User: Which surface of bacterial ribosomal protein bS6 does this 68-residue minibinder cover?

Target: MEERLYDLIFICRPATPEEEIKKIITALEHTCAEKGGKIEKVEQWGTRKLAYRVAKHREGMYVYFQIKTTHGELISELERRLRVQDAVIKYLTIRLDEDLKRQQKLTRRRDKRAGRRSRRQAAAGEHAAAAS

Starting binder: QYEIPPYLKDGSAKSAFRLMELFSDFYEKRGLPPREAFDEFLRDVKPYISPALERYFVKMFEAMLENQ

Computed backbone of the complex, before any changes:
Amino acid sequence: MEERLYDLIFICRPATPEEEIKKIITALEHTCAEKGGKIEKVEQWGTRKLAYRVAKHREGMYVYFQIKTTHGELISELERRLRVQDAVIKYLTIRLDEDLKRQQKLTRRRDKRAGRRSRRQAAAGEHAAAAS
Amino acid sequence: QYEIPPYLKDGSAKSAFRLMELFSDFYEKRGLPPREAFDEFLRDVKPYISPALERYFVKMFEAMLENQ
Repeated sequence: MEERLYDLIFICRPATPEEEIKKIITALEHTCAEKGGKIEKVEQWGTRKLAYRVAKHREGMYVYFQIKTTHGELISELERRLRVQDAVIKYLTIRLDEDLKRQQKLTRRRDKRAGRRSRRQAAAGEHAAAAS
Repeated sequence: QYEIPPYLKDGSAKSAFRLMELFSDFYEKRGLPPREAFDEFLRDVKPYISPALERYFVKMFEAMLENQ
């Protein structure tokens, strides 16, 4: 079976005690051990701004995991465990190993469609900028 | 004009989240739908970031917005 590589990030409320965050980390590590996942990295990034407001919070406390596993269901189980944590306001996973090719394809499709609209708008904007 | 910190040159998750912070500020100033705002922002910053960072940033945005 081929190993898959994932980044998993979860974000806690800014008021979350460090001890509670460490408990969540430990629970995820235990789940990985039980289900044959290998943790490559665990990093606490501290308080950072959110991409956009989540539950009216403008910041959160970030924790980063990098995980190798042959079992896709591990990721779903980790997400389930994060979903029930009151302190966790957002979580996301990103599969690194296979998405590069799909990402290129999706980017190309978006560029093609957006390019038609943007080309007309960009041409008008570029004309105005050049004329200045 | 965007000021892209020099440390945003790798394809790490940390760098992608720092781009997302810049995008959040950009998005709040615009009245565009999130995907159109993201596409504009990405086009503007693309010359200043690595292809690996671009790919990660796109995946991160899609994961956070579309709830896939």

Advisor: Its second and fourth helices cover the target's beta sheet and an adjoining loop. All structures and binding changes here are computed predictions, not measurements.

User: Does p.Ser15Ala + p.Ser24Gly in the binder affect binding?

Advisor: Ser15 has no steady target contact; Ser24 rests against target Ala51 and hydrogen-bonds to its backbone. Predicted binding appears unaffected, so the start remains the working design. Gly24 only grazes the target, but a new salt bridge from binder Lys59 to target Asp99 may compensate.

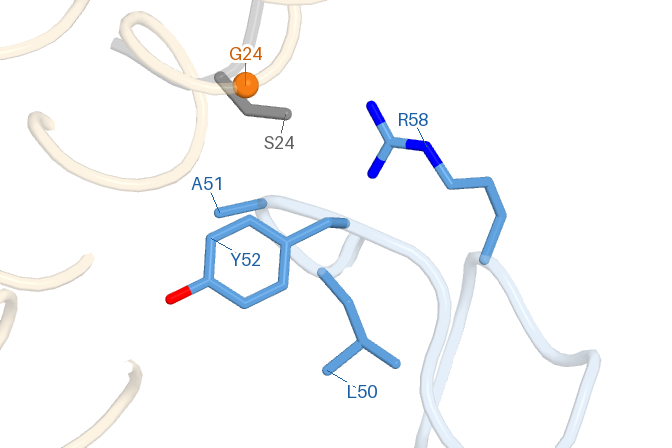
Binder p.Ser24Gly, with the old residue gray, the new orange, and target residues including Ala51 and Arg58 blue. The close-ups each come from a single predicted structure, whose polar contacts are dashed; some don't hold up in repeat predictions, and the text doesn't count them.

User: Any penalty from p.Arg35Tyr + p.Glu62Trp?

Advisor: Neither original residue, in helices three and four respectively, holds the target. No penalty is predicted, and no bonus. Neither aromatic replacement finds a lasting partner.

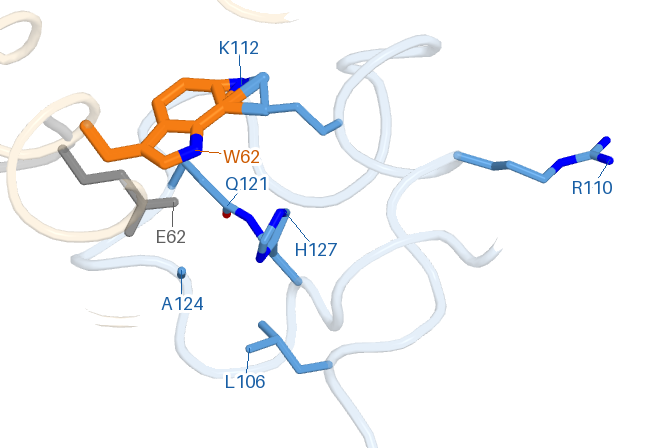
Binder p.Glu62Trp with target residues including Leu106 and Arg110.

User: Does p.Ser24Trp + p.Arg55Leu bind more tightly than the working design?

Advisor: Ser24 bonds to target Ala51, while Arg55, in helix four, brushes target Gln103. The prediction is less tightly. The variant cannot be placed reliably; perhaps tryptophan is too bulky beside the target loop.

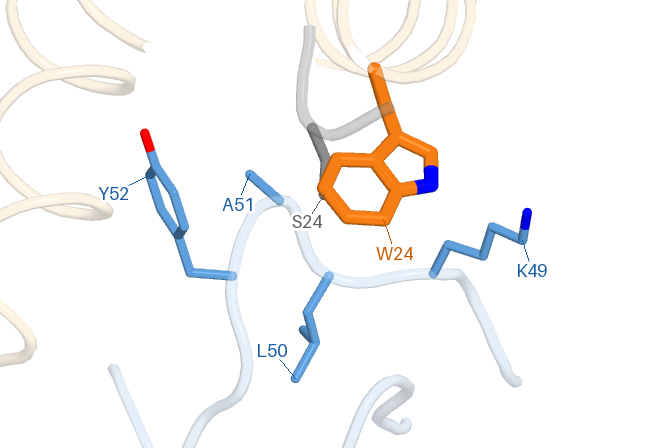
Binder p.Ser24Trp with target Lys49 through Tyr52.

User: Which way does p.Arg55Thr move binding?

Advisor: Arg55 has only that glancing contact with target Gln103. Modelled binding moves neither way. Threonine makes no steady contact, suggesting the arginine contributes little.

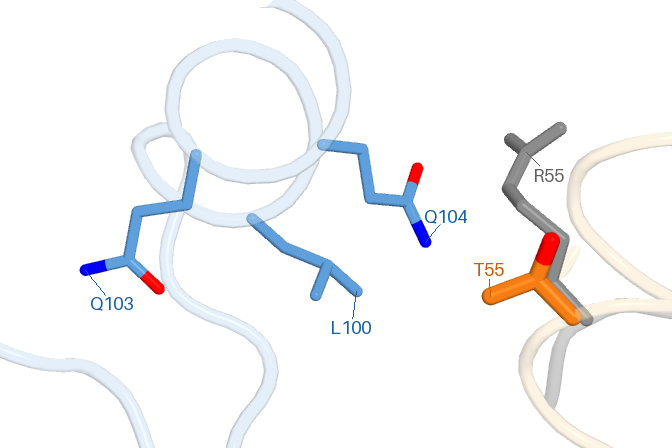
Binder p.Arg55Thr with target Leu100, Gln103 and Gln104.

User: Tell me whether p.Glu21Gln + p.Ala63Tyr affects binding.

Advisor: Glu21, in helix two, skims target Arg48 and Lys49; Ala63, in helix four, sits against target Leu92. It seems to: predicted binding weakens. No dependable pose emerges. Tyrosine may crowd the sheet, or losing the negative charge may matter.

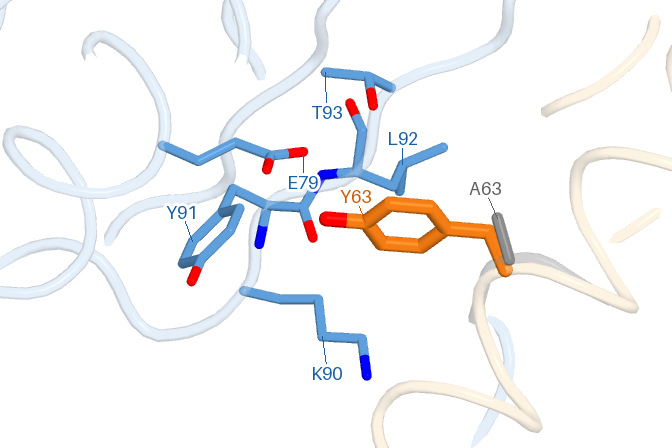
Binder p.Ala63Tyr overlaid on the earlier pose, with target residues including Lys90 and Leu92.

User: Is there a cost to p.Arg35Trp?

Advisor: Arg35 lacks a steady target partner. Neither cost nor benefit is computed. Tryptophan also finds none, though binder Met64 picks up target Ile11.

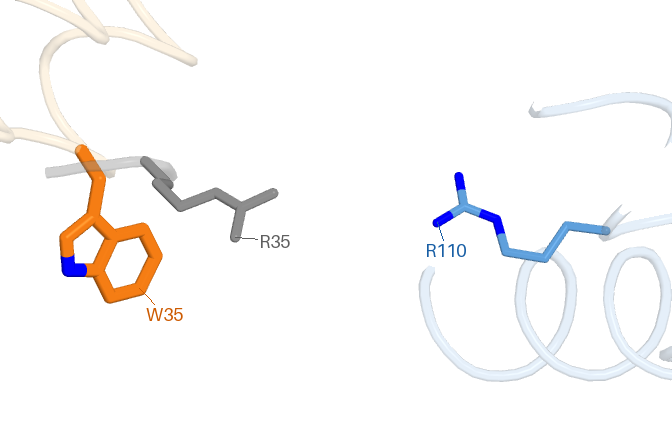
Binder p.Arg35Trp with target Arg110.

User: Is binding tighter with p.Tyr56Arg + p.Lys59Arg?

Advisor: In helix four, Tyr56 hydrogen-bonds to target Asp7 and lies against it, Ile94 and Leu96. Lys59 meets target Ile94 and bonds to Arg95's backbone. Binding is predicted to be looser, with the pose uncertain. Arginine probably replaces the ring poorly on this hydrophobic patch, though either mutation could be responsible.

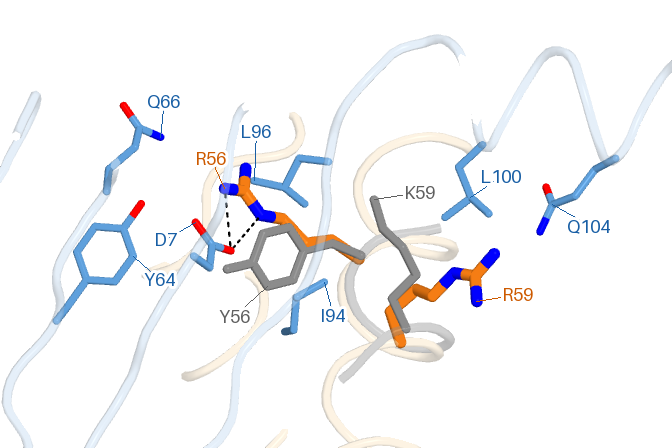
Binder p.Tyr56Arg + p.Lys59Arg with target residues including Asp7, Ile94 and Leu96.

User: What direction does binding take with p.Ala13Pro + p.Phe17Ala?

Advisor: In helix two, Ala13 touches target Trp45 and Tyr64, and Phe17 touches target Ile9, Trp45 and Tyr62. Upward: predicted binding improves, and both mutations enter the working design. Pro13 keeps both partners, while Ala17 retains only Trp45. Contacts don't explain the gain; proline might steady the helix's beginning.

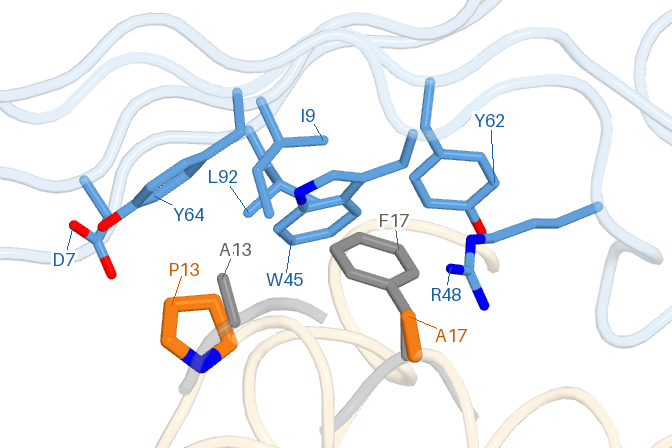
Binder p.Ala13Pro + p.Phe17Ala with target residues including Trp45, Tyr62 and Tyr64.

User: Does p.Glu66Trp + p.Gln68Val make a difference?

Advisor: Both original residues, near the binder's end, graze target Lys90. The model suggests no difference. Trp66 has no steady partner and Val68 just brushes target Tyr52 and Lys90, though binder Ser24 gains a hydrogen bond to target Arg58.

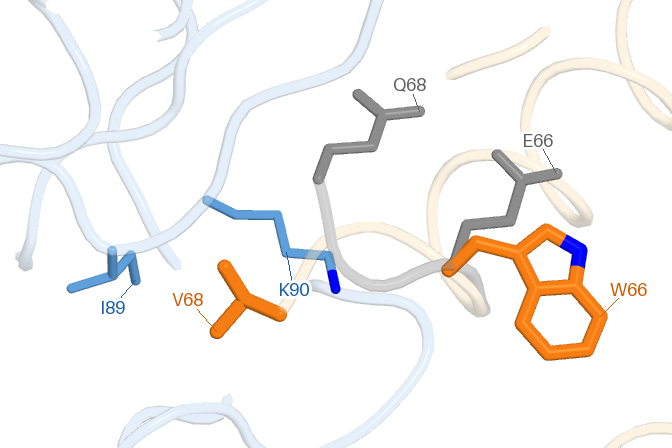
Binder p.Glu66Trp + p.Gln68Val, the old binder overlaid on the new pose, with target Ile89 and Lys90.

User: Any penalty from p.Lys14Gly + p.Glu21Tyr?

Advisor: Lys14 leans on target Trp45, near the like-charged Arg48. Glu21 now lies against target Arg48 and Lys49, salt-bridging the first and bonding to the second's backbone. Yes, a large predicted penalty, with no reliable pose. Losing the bridge could hurt, and glycine may loosen the helix.

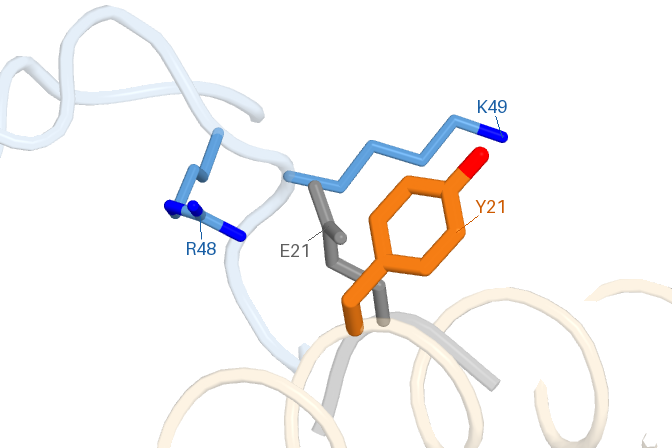
Binder p.Glu21Tyr overlaid on the earlier pose, with target Arg48 and Lys49.

User: Does p.Ser24Gly + p.Leu65Phe grip more tightly than the working design?

Advisor: Ser24 now bonds to target Leu50's backbone and touches Ala51. Leu65, in helix four, rests on target Tyr52, hydrogen-bonding through its own backbone. Yes, far more tightly in the prediction, so both are kept.

The binder shifts: Phe65 covers target Ala51 and Tyr52, while Gly24 barely reaches the target. Binder Asp25 salt-bridges target Arg58, binder Lys59 bonds to target Arg95's backbone, and binder Met60 meets target Ile94. Binder Glu21 loses its backbone bond, and binder Phe23 leaves target Ala51. The ring plausibly fits the loop better. Gly24 brings no predicted gain in the first round, but could help here.

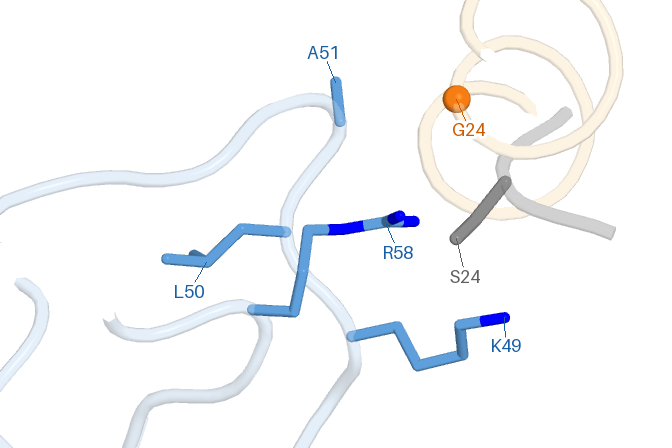
Binder p.Ser24Gly with target Lys49, Leu50, Ala51 and Arg58.

User: Which way does binding go with p.Glu66Ala?

Advisor: Glu66 now has no steady target contact. Predicted binding goes up, and the mutation is kept. Alanine has no partner either, but binder Met64 gains contact with target Lys90. The benefit may be indirect, since alanine favors helices.

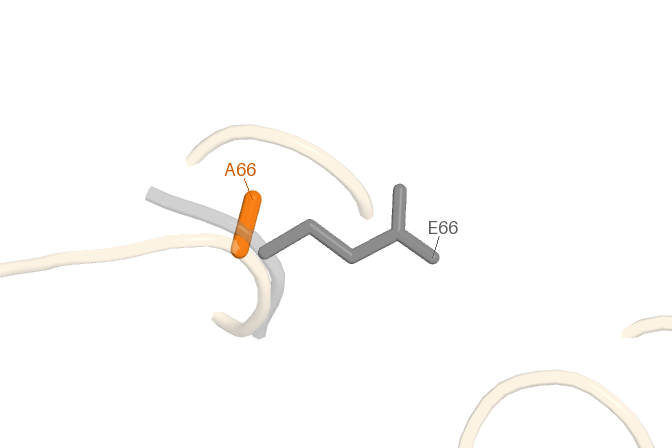
Binder p.Glu66Ala, with the old binder overlaid on the new pose.

User: Tell me whether p.Leu22Tyr + p.Arg55Glu alters binding.

Advisor: Leu22, in helix two, has no target partner; Arg55 sits near the similarly positive target Arg102. It doesn't appear to in the model. Neither replacement engages the target, the pose shifts, and binder Met64 loses its packing against target Lys90, possibly offsetting any relief from repulsion.

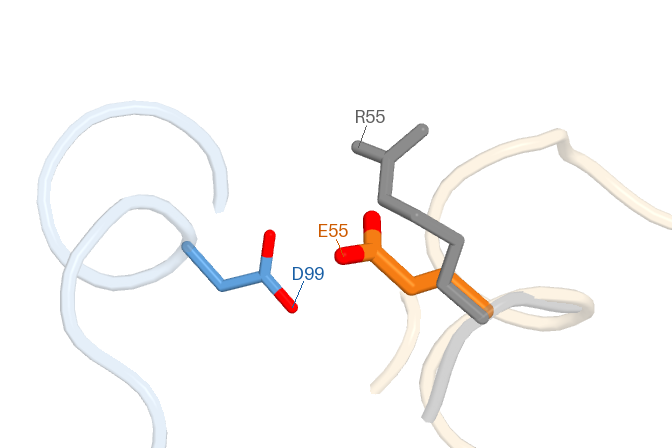
Binder p.Arg55Glu, the old binder overlaid on the new pose, with target Asp99.

User: Does p.Val58Thr carry a penalty?

Advisor: Val58, in helix four, makes no lasting target contact. None is expected, nor any bonus. The similarly sized threonine also stays off the interface.

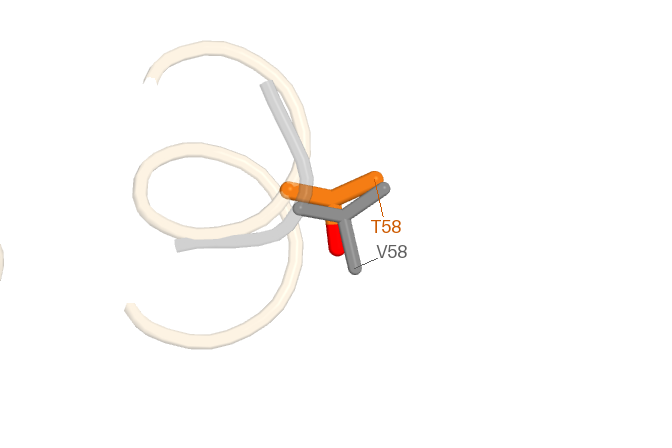
Binder p.Val58Thr in close-up.

User: Does p.Phe23Val make binding tighter?

Advisor: Phe23, in helix two, no longer touches the target steadily. No, predicted binding is far weaker. The pose shifts, and Val23 meets target Ala51. Binder Pro34, Lys59 and Met64 gain target Tyr52, Asp99 and Ile11 respectively, but binder Asp25 and Met60 lose target Arg58 and Ile94. Phenylalanine may brace the binder's fold.

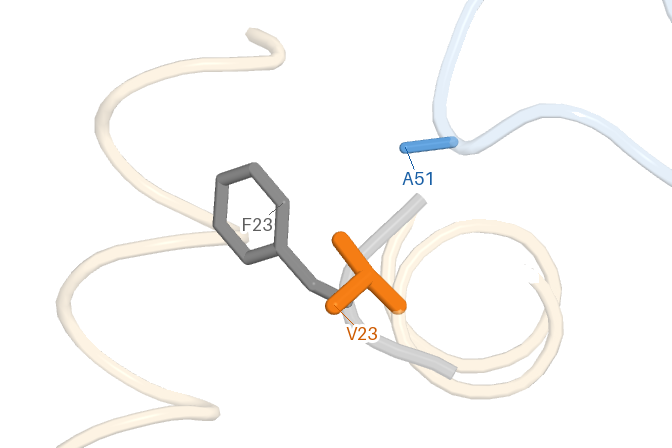
Binder p.Phe23Val with target Ala51.

User: And the direction for p.Ile4Leu + p.Phe23Val?

Advisor: Neither Ile4, in a loop, nor Phe23 holds the target. Sharply downward, the model predicts. Leu4 has no partner and Val23 grazes target Ala51. Binder Pro34 gains target Tyr52, while binder Asp25 and Phe65 lose target Arg58 and Ala51 respectively. The previous round points to valine as the cause.

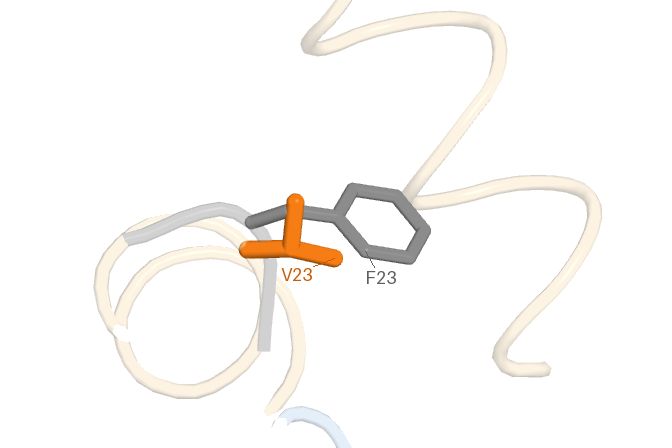
Binder p.Phe23Val in close-up.

User: Which design is best overall, and what does this target want?

Advisor: The best carries p.Ala13Pro + p.Phe17Ala + p.Ser24Gly + p.Leu65Phe + p.Glu66Ala. Its interface is confidently modelled, and predicted binding is far better than at the start.

Final binder: QYEIPPYLKDGSPKSAARLMELFGDFYEKRGLPPREAFDEFLRDVKPYISPALERYFVKMFEAMFANQ

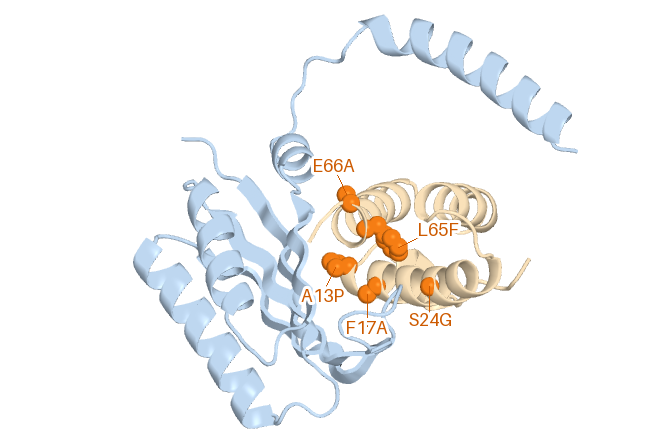
The final complex, with the target pale blue, the binder pale orange and mutated side chains as orange spheres.

The predictions favor hydrophobic cover from helix four: Tyr56, Lys59's aliphatic stem and Met60 on target Ile94, a small Ala63 on target Leu92, Met64 on target Lys90, and aromatic Phe65 on target Ala51 and Tyr52. Binder Tyr56 also hydrogen-bonds to target Asp7.

In helix two, they favor compact Pro13 and Ala17 against target Trp45, Met20 on target Ala51, a tiny residue at 24, and acidic Glu21, Asp25 and Glu28 facing target Arg48, Lys49 and Arg58. Off the interface, they favor binder Ala66 and keeping Phe23 over valine.

They discourage bulk at binder positions 24 and 63, arginines at 56 and 59, glycine at 14 and losing the acid at 21, although each of these warnings rests on paired mutations.